The target is a bacterial MoaF-like domain-containing protein.

Target sequence: MCAKAFTGEIPWEVAQLYPFVGRKAKADFGDFAFGLDFKTNREMTFTDLTGAFGELSDTVSYTAVAIRPGVFMAYWLEPNSTRSNVTHVQDIAGGTVYTNIAATDGAFTNLKGKLSLMN

Starting minibinder: MTQEEKIKFADELAEEVIEDLKDEITPEQRRILEHFKGILAFIDLDKPDMIKMYKVYAEYIKNL

Here is the predicted structure of the unmutated complex.
């Protein structure tokens, strides 16, 4: 039996709720930025805010795991757009996001940006 | 840690984790894990937190 959220076997993940649930965040990498609408604890929609990617948008199923207080790893597949596997490491108090993108063609991209609430 | 020290630590951490999983992952999963180690050099985390992050990620990739 795999450990699952409903079993409560990973209480630090349950006890430390992901603070962006129900909120909108901005990941700003300078030349481009994405809006991240965390609709639920499992669903997020990203949108290209700058037009650098033709207003690219996708709705994804994500998982967020607390690494330590205020630092989360969030990861997802982008099934209706790039099909890339995307991982954020989010230092929320420091306002920093680190992004790893593993593309279907074998390319890898690492980015560092600013993370903030959009409300 | 200096940037050189972070790179060395990330390489050693990834090598250890991937070796432990070598019989449980595909070549594609291995390649993903090898490239993910690069983010460890960017992050301002201490060693225990880097280990936790990489191991959580490795478990995710193993189960794809």
């Amino acid at each position: 039996m795999c450990a699952k959220a409903f079993t409560g076997e990973i209480p630090w993940e349950v006890a430390q709720l992901y603070p962006f649930v129900g909120r909108k965040a901005k990941a700003d990498f300078g030349d481009f930025a994405f809006g991240l609408d965390f609709k639920t604890n499992r669903e997020m929609t990203f949108t290209d805010l700058t037009g650098a990617f033709g207003e690219l948008s996708d709705t994804v199923s994500y998982t967020a795991v607390a690494i330590r207080p205020g630092v989360f790893m969030a990861y997802w597949l982008e099934p209706n757009s790039t099909r890339s596997n995307v991982t954020h490491v989010q230092d929320i108090a420091g306002g920093t996001v680190y992004t790893n993108i593993a593309a279907t063609d074998g390319a890898f991209t690492n980015l560092k940006g600013k993370l903030s609430l959009m409300n | 840690m200096t940037q050189e020290e972070k790179i060395k630590f990330a390489d050693e951490l990834a090598e250890e984790v991937i070796e432990d999983l070598k019989d449980e992952i595909t070549p594609e999963q291995r390649r993903i894990l090898e490239h993910f180690k690069g983010i460890l050099a960017f992050i301002d985390l201490d060693k225990p937190d880097m280990i936790k992050m990489y191991k959580v990620y490795a478990e995710y990739i193993k189960n794809l």

Every structure described here, and every gain, loss or lack of change, was computed rather than measured.

## Variant 1: D49→Q

In helix 3 of the binder, D49 lay against the target's I67 and R68 and formed a salt bridge with the arginine. Modelling D49→Q suggested unchanged binding, and the starting design was retained. Glutamine touched both residues and hydrogen-bonded to R68, so a neutral polar partner could apparently stand in for the charged one.

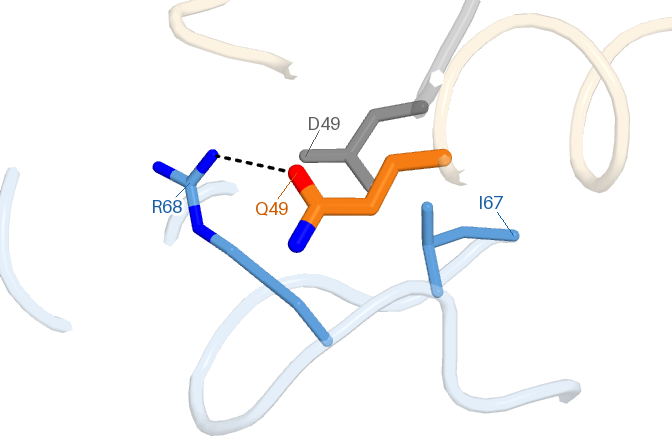
D49→Q beside target I67 and R68, with the old side chain gray, the new one orange and target residues blue. Only one of the repeated predictions is pictured each time, with dashes for its possible hydrogen bonds; the discussion ignores those that don't recur across predictions.

## Variant 2: R31→M/I43→V/Y60→G

R31 in helix 2 rested on target F108, and loop residue I43 on target V89 and Y98. Y60 in helix 3 contacted target Y75 and N85, hydrogen-bonding to the latter. Here the three mutations kept predicted binding steady and were not carried forward.

V43 preserved both loop contacts, whereas M31 only grazed target T104 and G60 scarcely reached Y75. The contacts did not explain why losing a whole tyrosine side chain was tolerated.

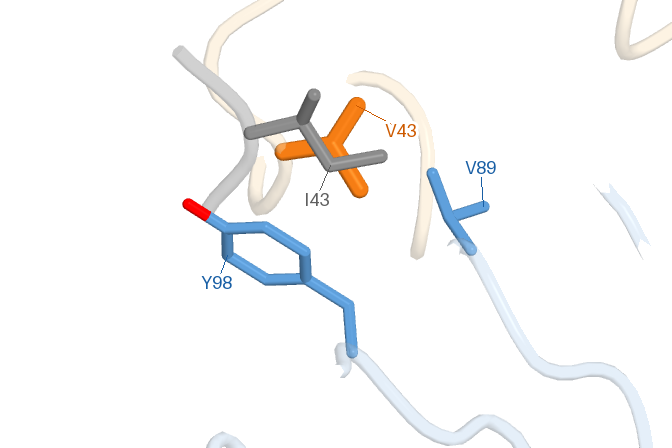
I43→V with target V89 and Y98.

## Variant 3: H35→R/F42→R/D44→G

In helix 2, H35 leaned on target F108 and F42 on target Y98, while loop residue D44 brushed target R68 and Y98. The variant showed about the same predicted binding, leaving the starting design in place.

Both arginines kept the aromatic partners. R35 added a hydrogen bond to the backbone of target G106, and the backbone of R42 made one to Y98. G44 remained marginal, and a few contacts shifted elsewhere. The new hydrogen bonds may have done little more than replace bonds to water.

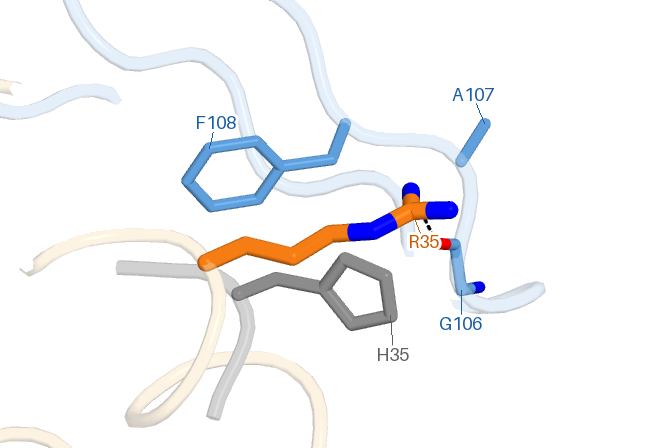
H35→R with target G106, A107 and F108.

## Variant 4: L64→I

L64, the binder's C-terminal residue, made only glancing contact with target N85. The L64→I mutant looked like a wash in the predictions and was set aside. Isoleucine touched N85 just as lightly, so rearranging a side chain's branches probably mattered little at this fringe.

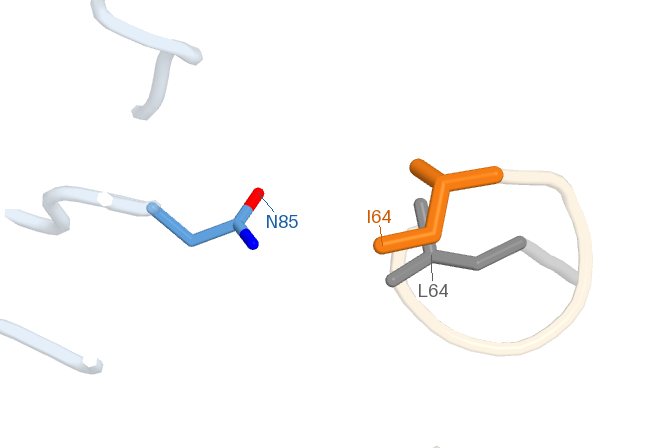
L64→I near target N85.

## Variant 5: M53→V

M53 in helix 3 sat against I67 and V89, two hydrophobic residues on the target's strands. Modelling M53→V suggested far better binding, and this became the best design so far.

Valine retained both partners and also engaged target M73. A short, branched side chain may have fitted this patch more snugly, and it has less flexibility to lose on binding than methionine. As the only mutation, it could take the credit for the gain.

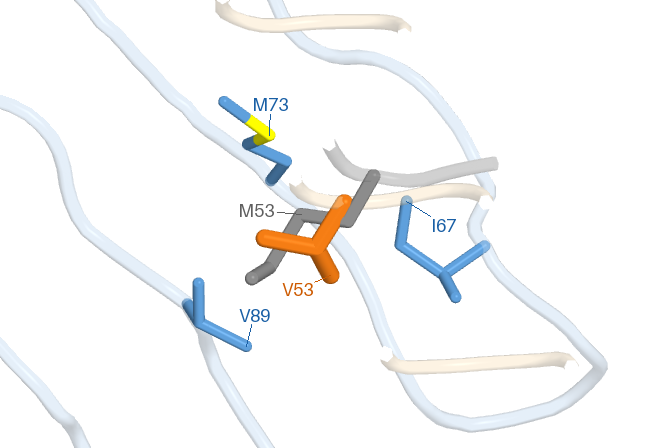
M53→V among target I67, M73 and V89.

## Variant 6: I32→L/I39→T/F42→M

All three positions lay in helix 2. In the V53 design, I32 contacted target F108, I39 contacted target Y98 and N100, and F42 only skimmed target Y98 and K112. Here the mutations raised predicted binding, and all three joined V53 in the best design so far.

L32 stayed on F108. T39 remained against N100 and hydrogen-bonded to both it and target N110, while M42 lay along target N110, L111 and K112. Binder Y57 lost contact with target M73. A hydroxyl plausibly suited the two asparagine amides, and flexible methionine could follow the strand, but no single mutation could be credited.

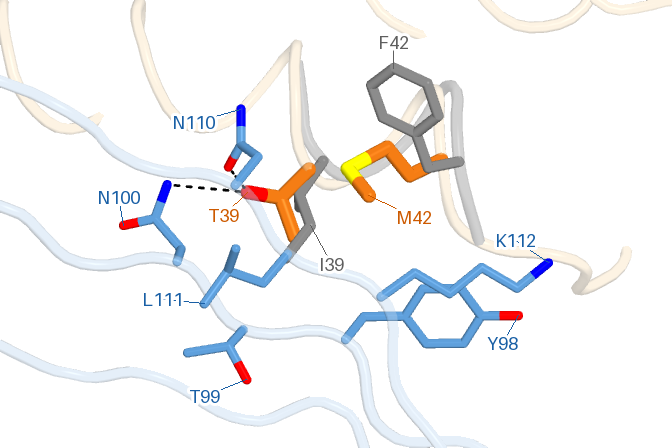
I39→T/F42→M with target Y98, T99, N100, N110, L111 and K112.

## Variant 7: L32→F

The binder's newly installed L32 rested against target F108. The L32→F variant showed essentially unchanged binding in the model, so leucine stayed. Phenylalanine left F108 for target N85 and A102, apparently trading one patch of surface for another of similar value.

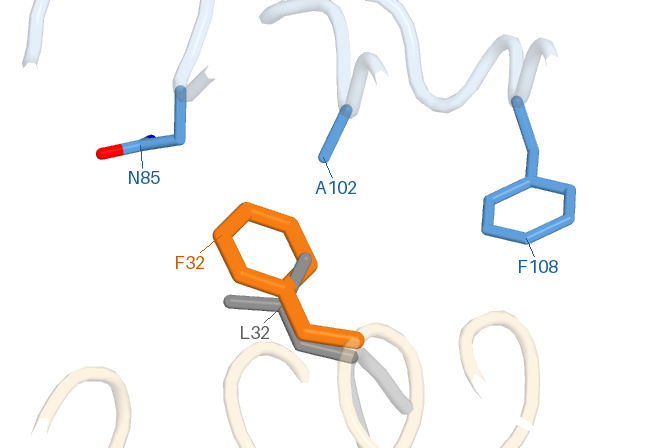
L32→F with target N85, A102 and F108.

## Variant 8: K55→R

K55 in helix 3 had no consistent contact with the target. The K55→R mutant looked neutral for predicted binding and was not kept. Arginine found no lasting partner either, and preserving a positive charge outside the interface presumably changed little.

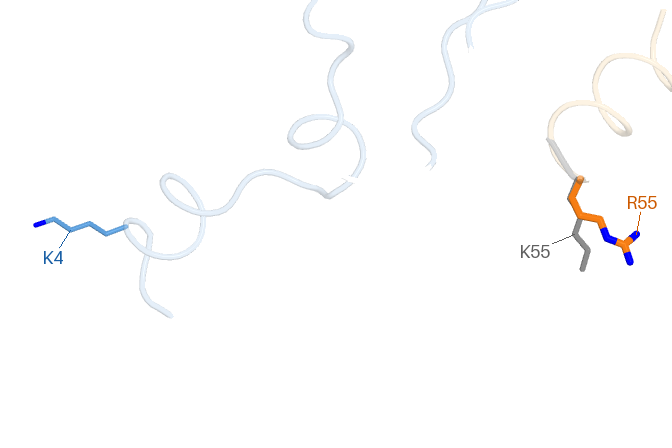
K55→R, shown with target K4.

## Variant 9: M42→Y/L45→V/Y57→S

Binder M42 lay along target N110, L111 and K112, loop residue L45 touched target V71, and Y57 in helix 3 covered target T87. Modelling these mutations suggested far poorer binding, and they were dropped.

Y42 kept methionine's partners, added target Y98 and hydrogen-bonded to the K112 backbone. However, V45 lost its hold on the target, S57 merely brushed target M73, and binder L32 came off target F108. Shortening two side chains may have cost more packing than the tyrosine supplied, though their individual shares were unresolved.

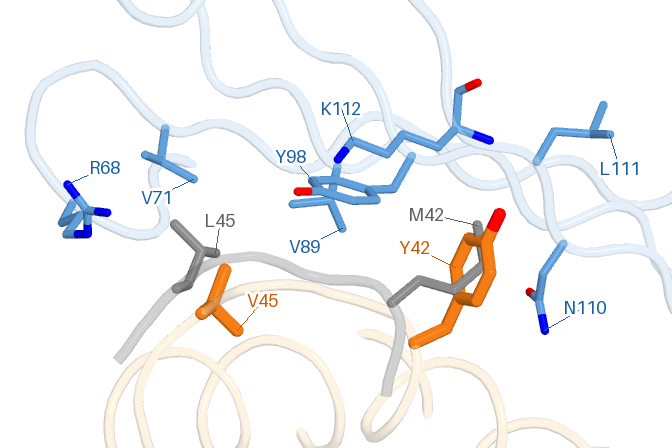
M42→Y/L45→V with target R68, V71, V89, Y98, N110, L111 and K112.

## Variant 10: D44→A/D49→E/V53→E

The backbone of binder D44 hydrogen-bonded to target Y98. In helix 3, D49 touched target I67 and formed its salt bridge with R68, while V53 nestled among target I67, M73 and V89. Here the mutations sharply lowered predicted binding, and none was kept.

The binder could not be placed reliably, so there were no new contacts to interpret. The likeliest cause was E53, since burying a carboxylate among hydrophobic residues strips away its water without providing a partner. The other mutations could also have contributed.

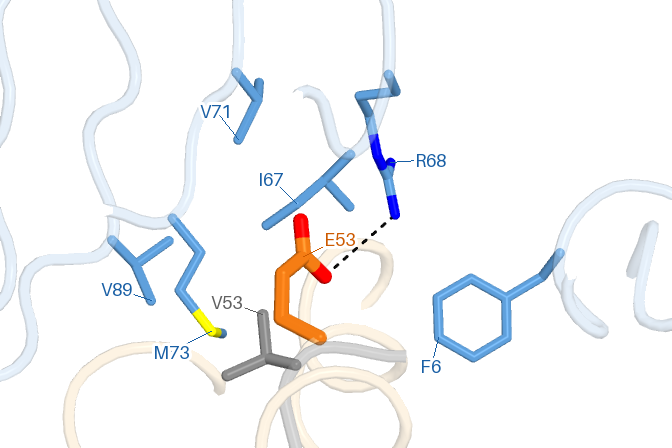
V53→E with target F6, I67, R68, V71, M73 and V89.

## Variant 11: F36→H/L45→S/V53→I

F36 in helix 2 spanned target T87 and N100. Binder L45 met target V71, and binder V53 met target I67, M73 and V89. The variant showed reduced predicted binding, so the best design so far stood.

H36 retained only N100, S45 had no stable partner, and I53 kept I67 and V89 but not M73. Binder M42 also lost target L111 and K112, although binder T39 and Y57 gained packing against target N110 and M73, respectively. More polar side chains at 36 and 45 probably weakened the fit, and the effect of isoleucine could not be separated from theirs.

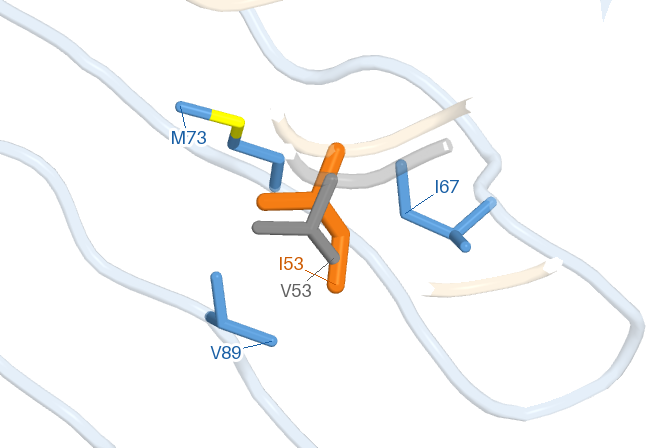
V53→I with target I67, M73 and V89.

## Variant 12: R31→L/H35→L/L45→R

In helix 2, R31 lightly touched target G106 and F108, and H35 lay against F108. In the loop, L45 contacted target V71. The mutant looked like a large step backward in the predictions and was discarded.

No trustworthy bound arrangement emerged. A long, charged arginine may have been unsuited to the hydrophobic site at V71, but removing histidine from F108 or changing position 31 might also have mattered.

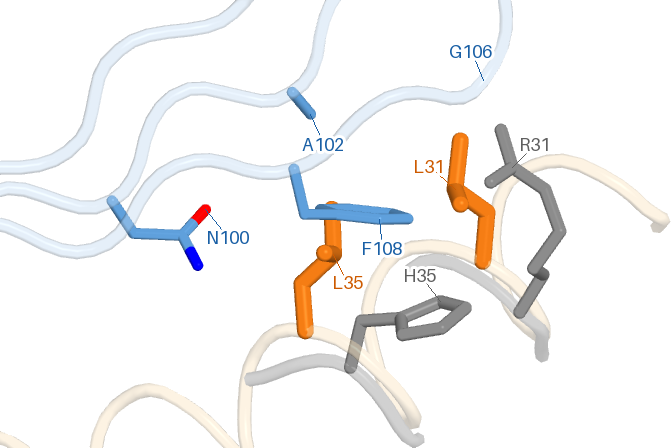
R31→L/H35→L laid onto the earlier design's pose, with target N100, A102, G106 and F108.

## Variant 13: L32→V/I43→M/V53→M

Binder L32 touched target F108, I43 touched target V89 and Y98, and V53 occupied the target's I67, M73 and V89 patch. Modelling the three mutations suggested much poorer binding, and they went no further.

Each new side chain kept its predecessor's partners, and V32 added target A102. Elsewhere, binder F36 shifted from target T87 to M73, M42 exchanged target N110 for Y98, and T39 lost its packing against target N100. The backbone of binder D44 gained a hydrogen bond to target R68.

The two longer methionines may have nudged helix 2 out of position. Since M53 also reached M73 here, valine's earlier advantage probably lay in its shape more than in that contact alone.

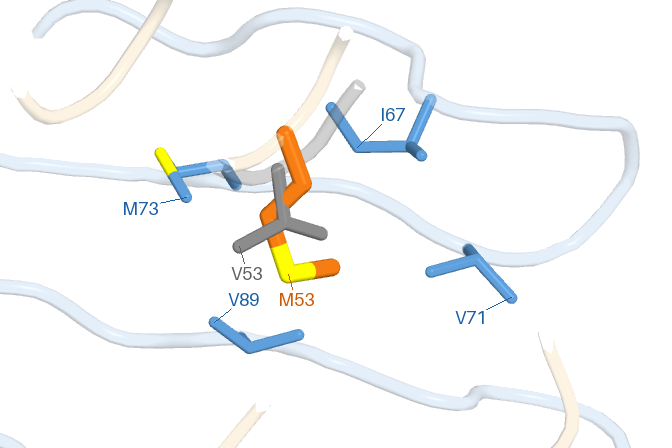
V53→M with target I67, V71, M73 and V89.

## Variant 14: L45→V

This mutation isolated binder L45, the loop residue resting on target V71. Here L45→V lowered predicted binding, so leucine was retained.

Valine missed V71 and only grazed target R68, and binder V53 lost contact with target V89. Both side chains are hydrophobic, which pointed to leucine's extra reach as the useful property. The loss was milder than in variant 9, suggesting that M42→Y, Y57→S or both had added to the damage there.

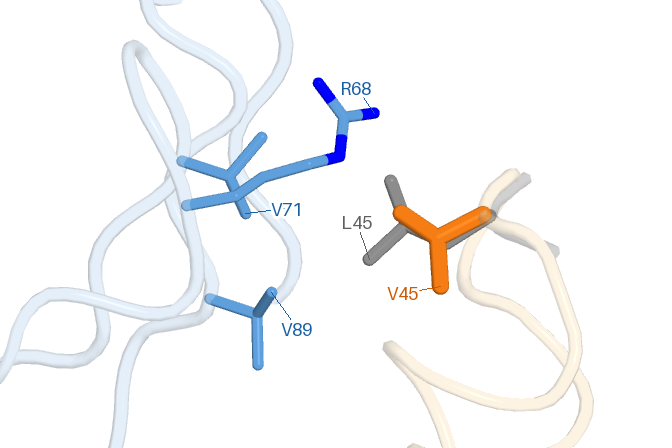
L45→V with target R68, V71 and V89.

## Variant 15: D44→E/D49→M/V53→E

Binder D44 supplied the backbone hydrogen bond to target Y98, D49 the salt bridge to target R68, and V53 the packing against target I67, M73 and V89. The variant showed greatly reduced predicted binding and was not adopted.

Once again, the binder's placement was too uncertain to assign contacts. Sharing E53 with variant 10 strengthened the case against a buried charge, although both variants also altered positions 44 and 49.

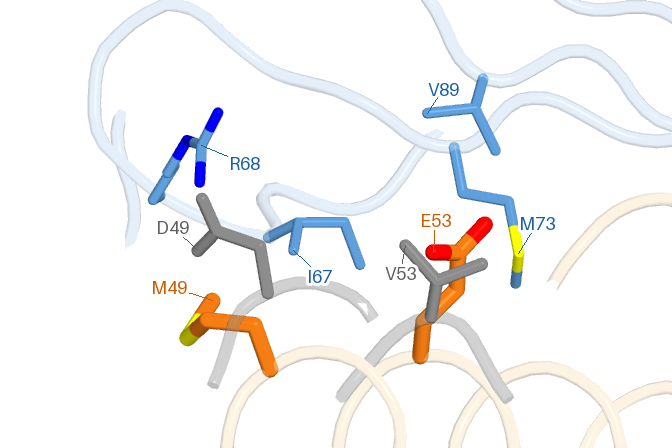
D49→M/V53→E with target I67, R68, M73 and V89.

## Variant 16: L32→I/G38→T/T39→N

Along helix 2, L32 contacted target F108, G38 skimmed target N110, and T39 hydrogen-bonded to target N100 and N110. The mutant looked like a step backward for predicted binding and was not kept.

I32 stayed on F108, and T38 remained peripheral. N39 touched both asparagines and still hydrogen-bonded to N110, but exchanged the bond to N100 for one to the backbone of target T99. Binder F36 lost target T87 and M42 lost target K112, while binder Y57 gained contact with target M73 and a hydrogen bond to N100. Asparagine's longer reach may have disturbed the neighbouring packing, though the other two mutations could not be excluded.

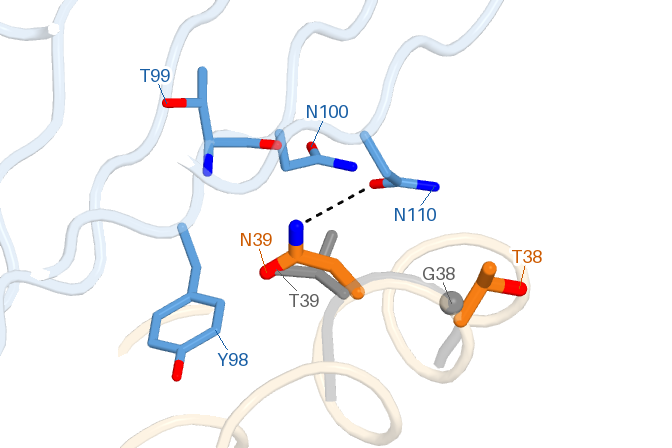
G38→T/T39→N with target Y98, T99, N100 and N110.

## What this target wants from a binder

The best design overall came from variant 6 and carried I32→L/I39→T/F42→M/M53→V. It was predicted to bind far better than the start, with a confidently modelled interface.

Final sequence: MTQEEKIKFADELAEEVIEDLKDEITPEQRRLLEHFKGTLAMIDLDKPDMIKVYKVYAEYIKNL

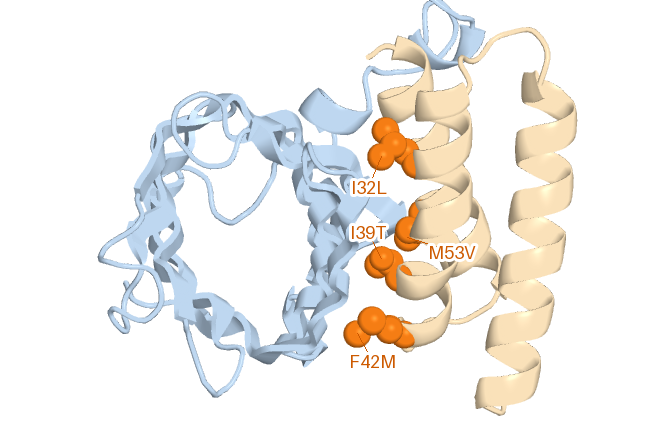
The whole final complex, with the target pale blue, the binder pale orange and side chains that differ from the start as orange spheres.

The predictions favored two helices and their connecting loop lying across the target's strands, with hydrophobic side chains of well-matched size. The clearest evidence came from single mutations: compact valine at binder position 53, against target I67, M73 and V89, and leucine at 45, long enough to reach target V71.

Evidence from combined mutations favored a small hydrogen-bonding threonine at 39, facing target N100 and N110, and methionine at 42, along target N110 to K112. It also supported keeping the binder's aromatic F36 and Y57 over target T87. Binder L32 and H35 covered target F108, and I43 met target V89 and Y98, though each was replaced in some variant without a net loss. Binder position 49 accepted either aspartate or glutamine opposite target R68, and conservative changes at 55 and 64 made little difference.

The predictions argued against methionine at 53 and a shorter side chain at 45. Less certainly, they disfavored charge at either position, since every variant with glutamate at 53 or arginine at 45 fared far worse and lacked a reliable bound structure.